Researcher: The target is small ribosomal subunit protein uS10: MSKLNIKVKGFDHSLVEQAAKKIYTVAKSAGAEKVSGPIPLPTKRDEVTILRSVHVNKKSREQFESRTHQRLVVITNPSAETQDKLNRLELPAGVDIQVKVK

The starting design is a 92-residue minibinder: GRVERRFYFLYLLLERAPSEYSDRIVRLMEKLMEIARYRGEKVDRAYRDLDRVMRRYMRIFRRRGRLSERELERALRELERILDKHLRELRQ

Backbone model:
Amino acid sequence: MSKLNIKVKGFDHSLVEQAAKKIYTVAKSAGAEKVSGPIPLPTKRDEVTILRSVHVNKKSREQFESRTHQRLVVITNPSAETQDKLNRLELPAGVDIQVKVK
Amino acid sequence: GRVERRFYFLYLLLERAPSEYSDRIVRLMEKLMEIARYRGEKVDRAYRDLDRVMRRYMRIFRRRGRLSERELERALRELERILDKHLRELRQ
């Protein structure tokens, strides 16, 4: 029994949700034994501090926050058709996927 | 939010556990998604029970980076019991 753990990530919540649902629908229609999800995962928050000044004895700071939204789709016993369709799937710009085989 | 943290614990288990546990962990995730469809005092009690167990094992996870197989089996059995009990009550 094999599983694909597909984590969908991006800065735009709606694009991430849209992509996760598309992956779910494609995998379900392509004959995978079981498709679970989209499972909500915590949003990753990254804080970035940028120093504005290059003066030796003076610095100023600006803080920026980025949010990476995440969803998980788990596909059980994907067929060759499922894997082929997922490899060809077009996702919106700004969405990344991470695939792990278990 | 708080719902996402509960799924995150199960995701950590799924990522770190030996593959033979994957089905059980995914089933727990599916049961938690079903509980999340309900509202009210009964579901709040389910969340309190789940949070108590998950906090205990998450502390071990954070200190050591993993659960032993014995701890994993125990954690899964506790979560299965809690989810099955509360789903039976919610479905009635």

How does it sit?

Modeller: All structures and binding effects here are computed predictions, not laboratory measurements. Two binder helices lie against the target's strands and its loop from Gly37 to Pro42. On helix 1, Glu4, Phe7 and Tyr8 cover that loop, Tyr11 hydrogen-bonds to target Lys7 and touches Leu41 and Leu72, and Glu15 pairs with target Lys100. On helix 2, Ser22, Asp23 and Val26 meet target Lys3, Met29 and Met33 rest on target Ile39, and Glu30 reaches target Lys34 and Ser36.

Researcher: Is the E30D design a stronger binder than the start?

Modeller: Yes, it is predicted to be much stronger, and becomes the best design so far. Asp30 keeps glutamate's salt bridge to target Lys34 and hydrogen bond to Ser36. The shorter side chain may hold the same partners while giving up less flexibility.

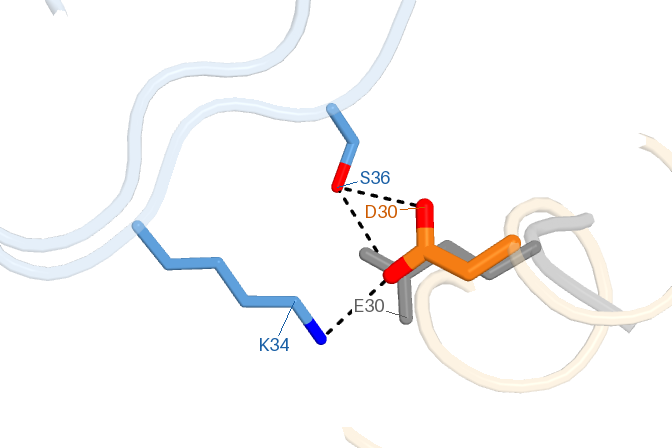
E30D beside target Lys34 and Ser36, with the old side chain gray, the new one orange and target residues blue. In every panel, a dashed line is a polar contact in that particular model; the text follows the consensus of the predictions, so the two can differ.

Researcher: What does M33Q do to binding?

Modeller: Nothing notable; predicted binding holds steady, so Met33 stays. In the best design so far, methionine touches target Gly37. Glutamine touches Gly37 and Ile39 and hydrogen-bonds to the backbone of Gly37 and Pro38, perhaps just repaying the cost of taking its amide out of water.

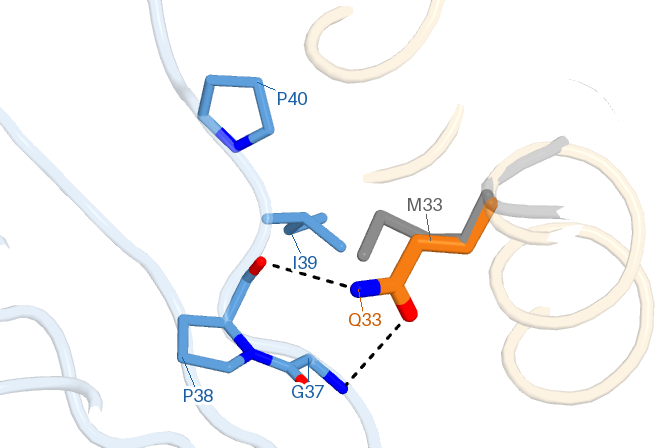
M33Q beside target Gly37, Pro38, Ile39 and Pro40.

Researcher: Is binding better after E15D/M29Y, or not?

Modeller: It is predicted to be far worse, with no reliable placement of the binder. Glu15 normally reaches target Asn5, Lys100 and Lys102, while Met29 lies on target Ile39. Aspartate may fall short, or tyrosine may crowd the loop.

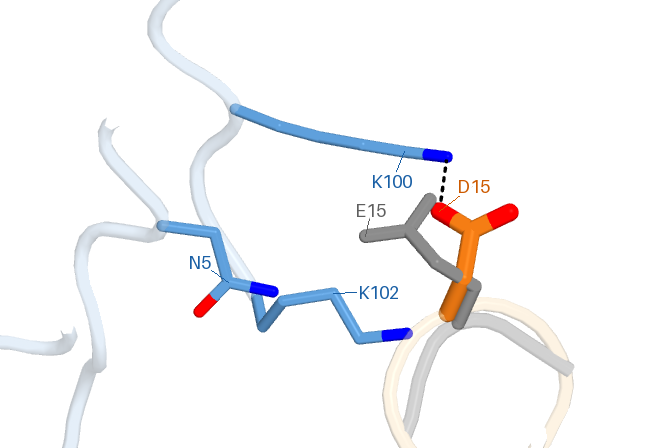
E15D with target Asn5, Lys100 and Lys102.

Researcher: Is E4F/D23H stronger than the best design so far?

Modeller: No, much weaker in the prediction, and its position is uncertain. It replaces Glu4, which lies along target Pro40, Leu41 and Pro42, and removes the charge that pairs Asp23 with target Lys3. Either change could be responsible.

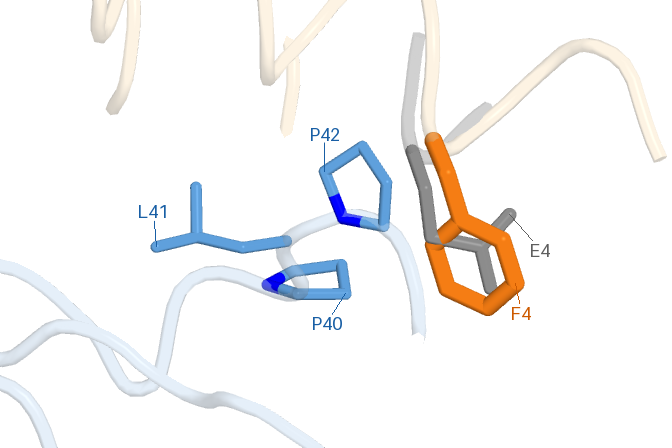
E4F with target Pro40, Leu41 and Pro42.

Researcher: What does L28A do?

Modeller: Computed binding stays about the same, and Leu28 is retained. Neither leucine nor alanine makes steady contact with the target from this helix 2 position, which probably explains the indifference.

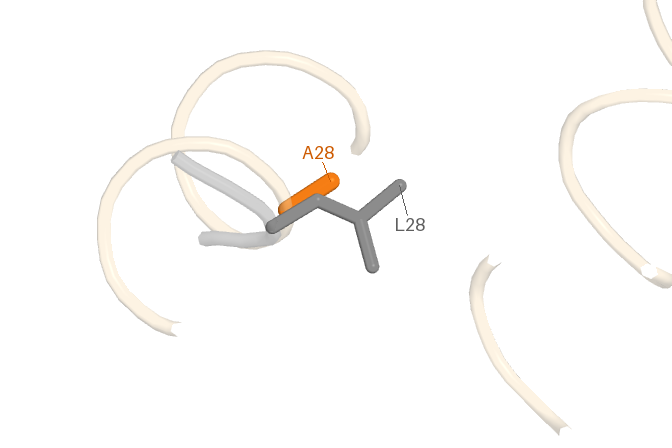
L28A, with no target residue near enough to draw.

Researcher: Is binding better after F7L?

Modeller: No, it is predicted to be far worse. Leucine still meets target Ile39 and Pro40, but may cover them less well than a broad aromatic ring. Helix 2 contacts also shift: Val26 trades target Lys3 for Val74, and Met33 picks up target Pro40.

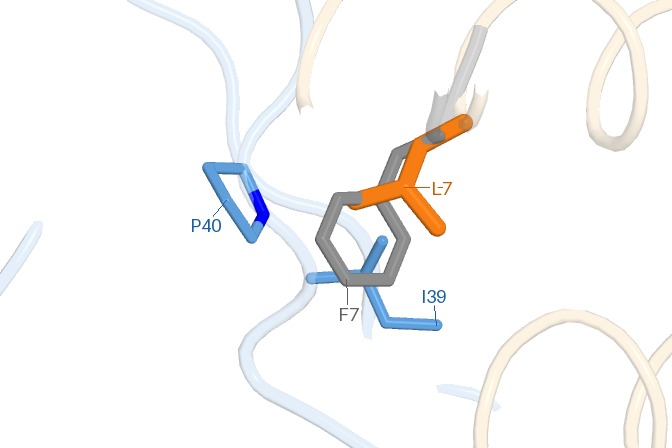
F7L beside target Ile39 and Pro40.

Researcher: Does Y8V/D30V make a stronger binder?

Modeller: No, a much weaker one is predicted, without a dependable bound arrangement. Valine cannot reproduce Asp30's polar bonds to target Lys34 and Ser36, and lacks the ring Tyr8 sets against target Pro42. The two effects cannot be separated here.

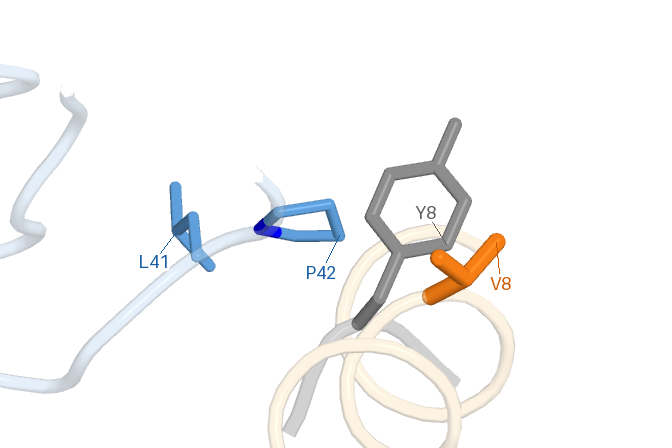
Y8V with target Leu41 and Pro42.

Researcher: What does M29F do to binding?

Modeller: It greatly weakens predicted binding. Both side chains touch target Ile39, so the contacts alone don't explain it. Possibly flexible methionine fits a space that a rigid ring cannot.

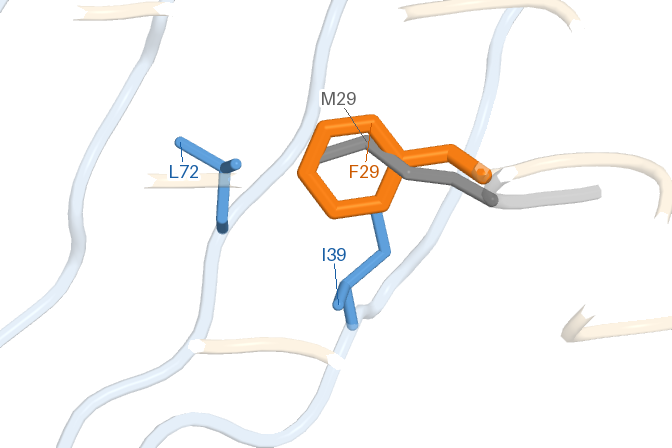
M29F beside target Ile39 and Leu72.

Researcher: Is binding better after R27E/M33Q, or not?

Modeller: Better, yes, in the prediction, and both substitutions join E30D. Gln33 again adds hydrogen bonds to the backbone of target Gly37 and Pro38. Since M33Q alone is neutral, R27E appears to matter, by itself or in combination. Arginine and glutamate both only graze target Lys34, but reversing the charge may turn repulsion into attraction.

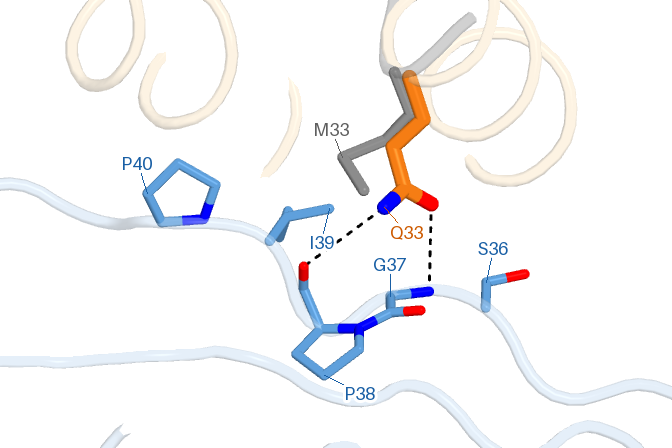
M33Q beside the target stretch from Ser36 to Pro40.

Researcher: Is D23L stronger than this new best design so far?

Modeller: No, it is modelled as far weaker. The salt bridge to target Lys3 gives way to contacts with Met1 and Thr76, and binder Gln33 stops nestling against target Gly37. Binder Leu14 and Val26 gain contacts, but these apparently cannot replace the charge pair.

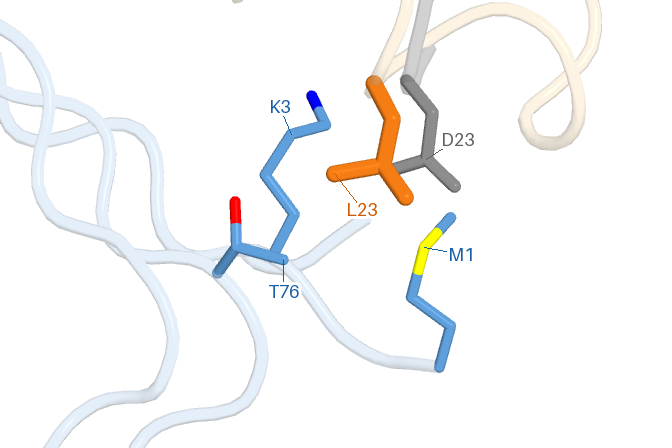
D23L with target Met1, Lys3 and Thr76.

Researcher: What does E4I/S22Q do?

Modeller: It weakens predicted binding. Ile4 still lies along target Pro40 to Pro42, and Gln22 touches target Lys3 as serine does. With the partners unchanged, the contacts identify neither a cause nor the substitution responsible.

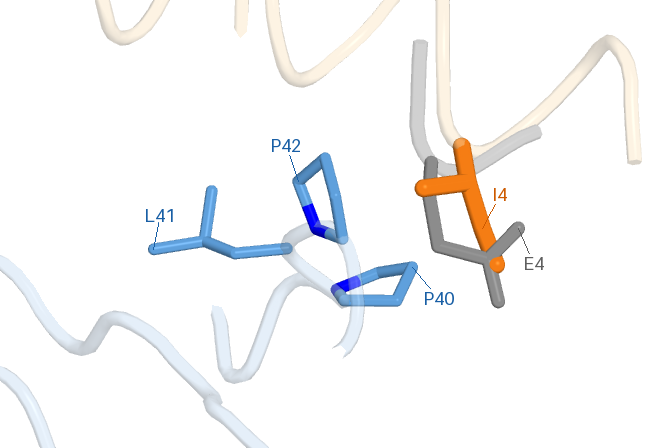
E4I beside target Pro40, Leu41 and Pro42.

Researcher: Is binding better after F7E/D23A?

Modeller: No, the prediction is far worse and leaves the binder's placement unresolved. Glutamate puts a charge where Phe7 covers nonpolar target Ile39 and Pro40, while alanine cannot form Asp23's salt bridge to target Lys3. Both plausibly hurt.

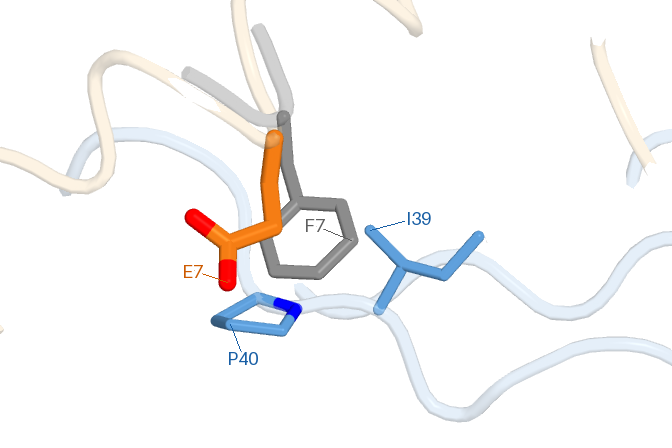
F7E with target Ile39 and Pro40.

Researcher: Is the S22L/D23E design a stronger binder?

Modeller: No, it is expected to be much weaker. Leu22 keeps serine's contact with target Lys3 and adds Lys102, but Glu23 touches target Met1 instead of pairing with Lys3. The acid's length may matter, or the neighbouring leucine may displace it.

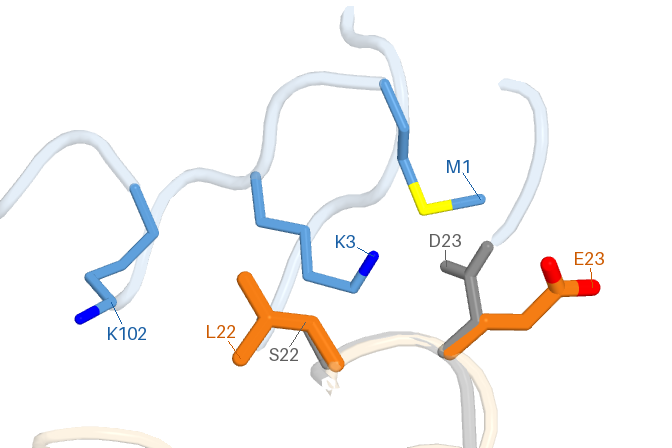
S22L/D23E with target Met1, Lys3 and Lys102.

Researcher: What does F7Y do to binding?

Modeller: It weakens modelled binding, though less than F7L does. The ring stays on target Ile39 and Pro40, so the added hydroxyl may be poorly accommodated beside this nonpolar patch.

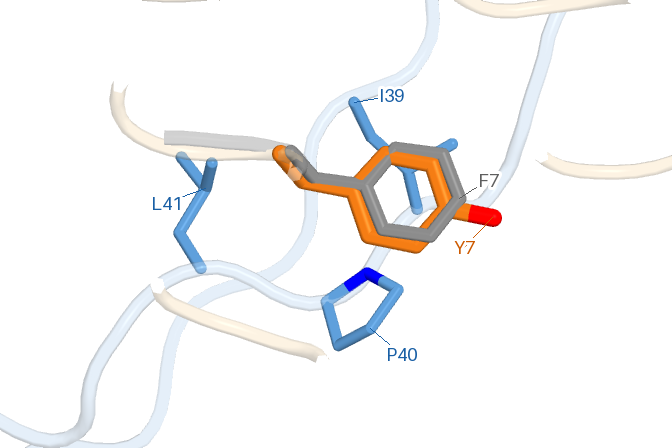
F7Y beside target Ile39, Pro40 and Leu41.

Researcher: Is binding better after L10I/S19N, or not?

Modeller: Yes, predicted binding is better, and both are carried forward. Binder position 10 has no steady target contact either way, and Asn19 merely brushes target Lys102, where serine has no lasting partner. The benefit may be indirect: binder Ser22 gains a hydrogen bond to target Lys3, and binder Met29 now also touches target Ser36 and Val74. Neither substitution can be credited alone.

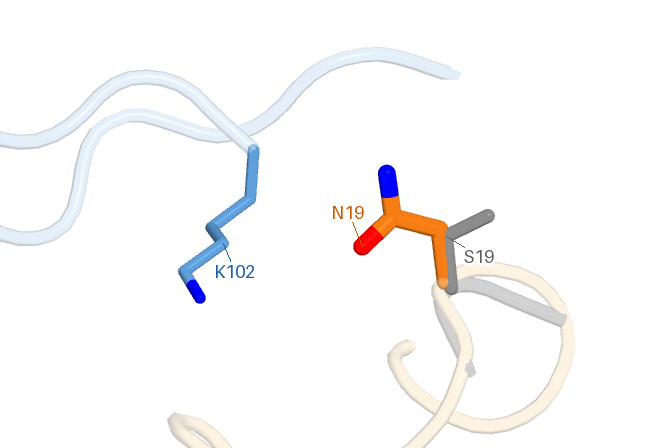
S19N beside target Lys102.

Researcher: Is V26F stronger than the best design so far?

Modeller: No, it is computed to be far weaker, with no trustworthy bound structure. Val26 sits against target Lys3, and a bulky ring probably lacks room between the helix and the target's strands.

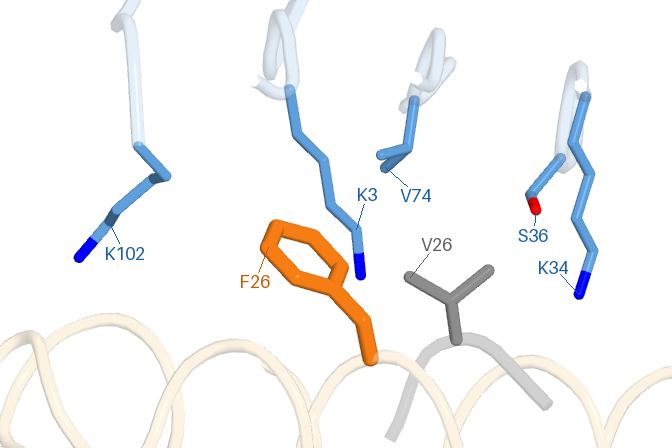
V26F with target Lys3, Lys34, Ser36, Val74 and Lys102.

Researcher: What does E4S/D30L do?

Modeller: It sharply weakens predicted binding, and no convincing placement emerges. Serine offers less surface than Glu4 to target Pro40 through Pro42, and leucine cannot make Asp30's bonds to target Lys34 and Ser36. Either loss might account for it.

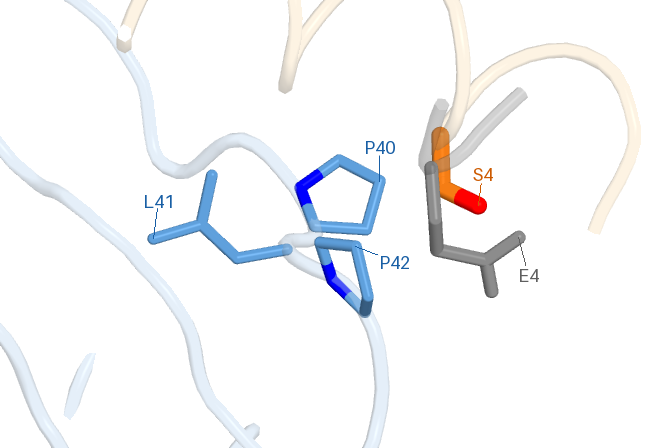
E4S, laid onto the earlier design's pose, with target Pro40, Leu41 and Pro42.

Researcher: Which design is best overall?

Modeller: The one carrying L10I/S19N/R27E/E30D/M33Q: GRVERRFYFIYLLLERAPNEYSDRIVELMDKLQEIARYRGEKVDRAYRDLDRVMRRYMRIFRRRGRLSERELERALRELERILDKHLRELRQ

It is predicted to bind far better than the start, with a confidently modelled interface in which both Glu27 and Asp30 form salt bridges to target Lys34.

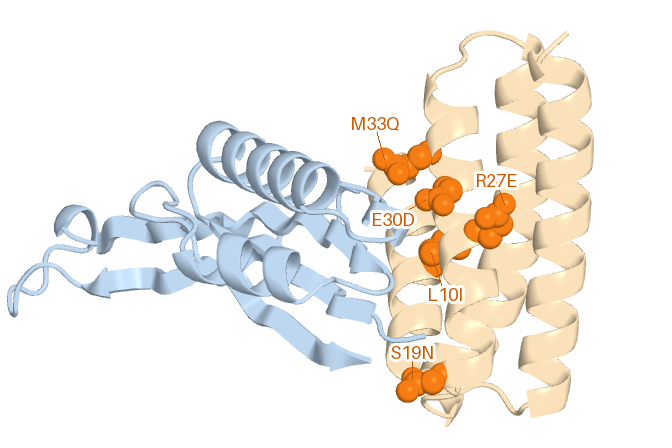
The final complex, with the target pale blue, the binder pale orange and side chains that differ from the start as orange spheres.

Researcher: What does this target want from a binder?

Modeller: The predictions favor acids facing its lysines and close-fitting side chains over its loop. The binder's Glu15 serves target Lys100, Asp23 serves target Lys3, and Glu27 and Asp30 serve target Lys34, with aspartate preferred to glutamate at 30. Over target Ile39 and Pro40, they favor phenylalanine at binder position 7, with flexible methionine at 29. Compact Val26 suits the strand surface. The binder's Glu4, Tyr8 and Tyr11 complete the loop cover and Gln33 bonds to its backbone, though their individual benefits are not established.

The predictions argue against leucine or tyrosine at 7, aromatic bulk at 26 or 29, and losing the salt bridge at 23. Nonpolar residues at 30 and replacements at 4 also fare poorly, although that evidence comes only from paired substitutions.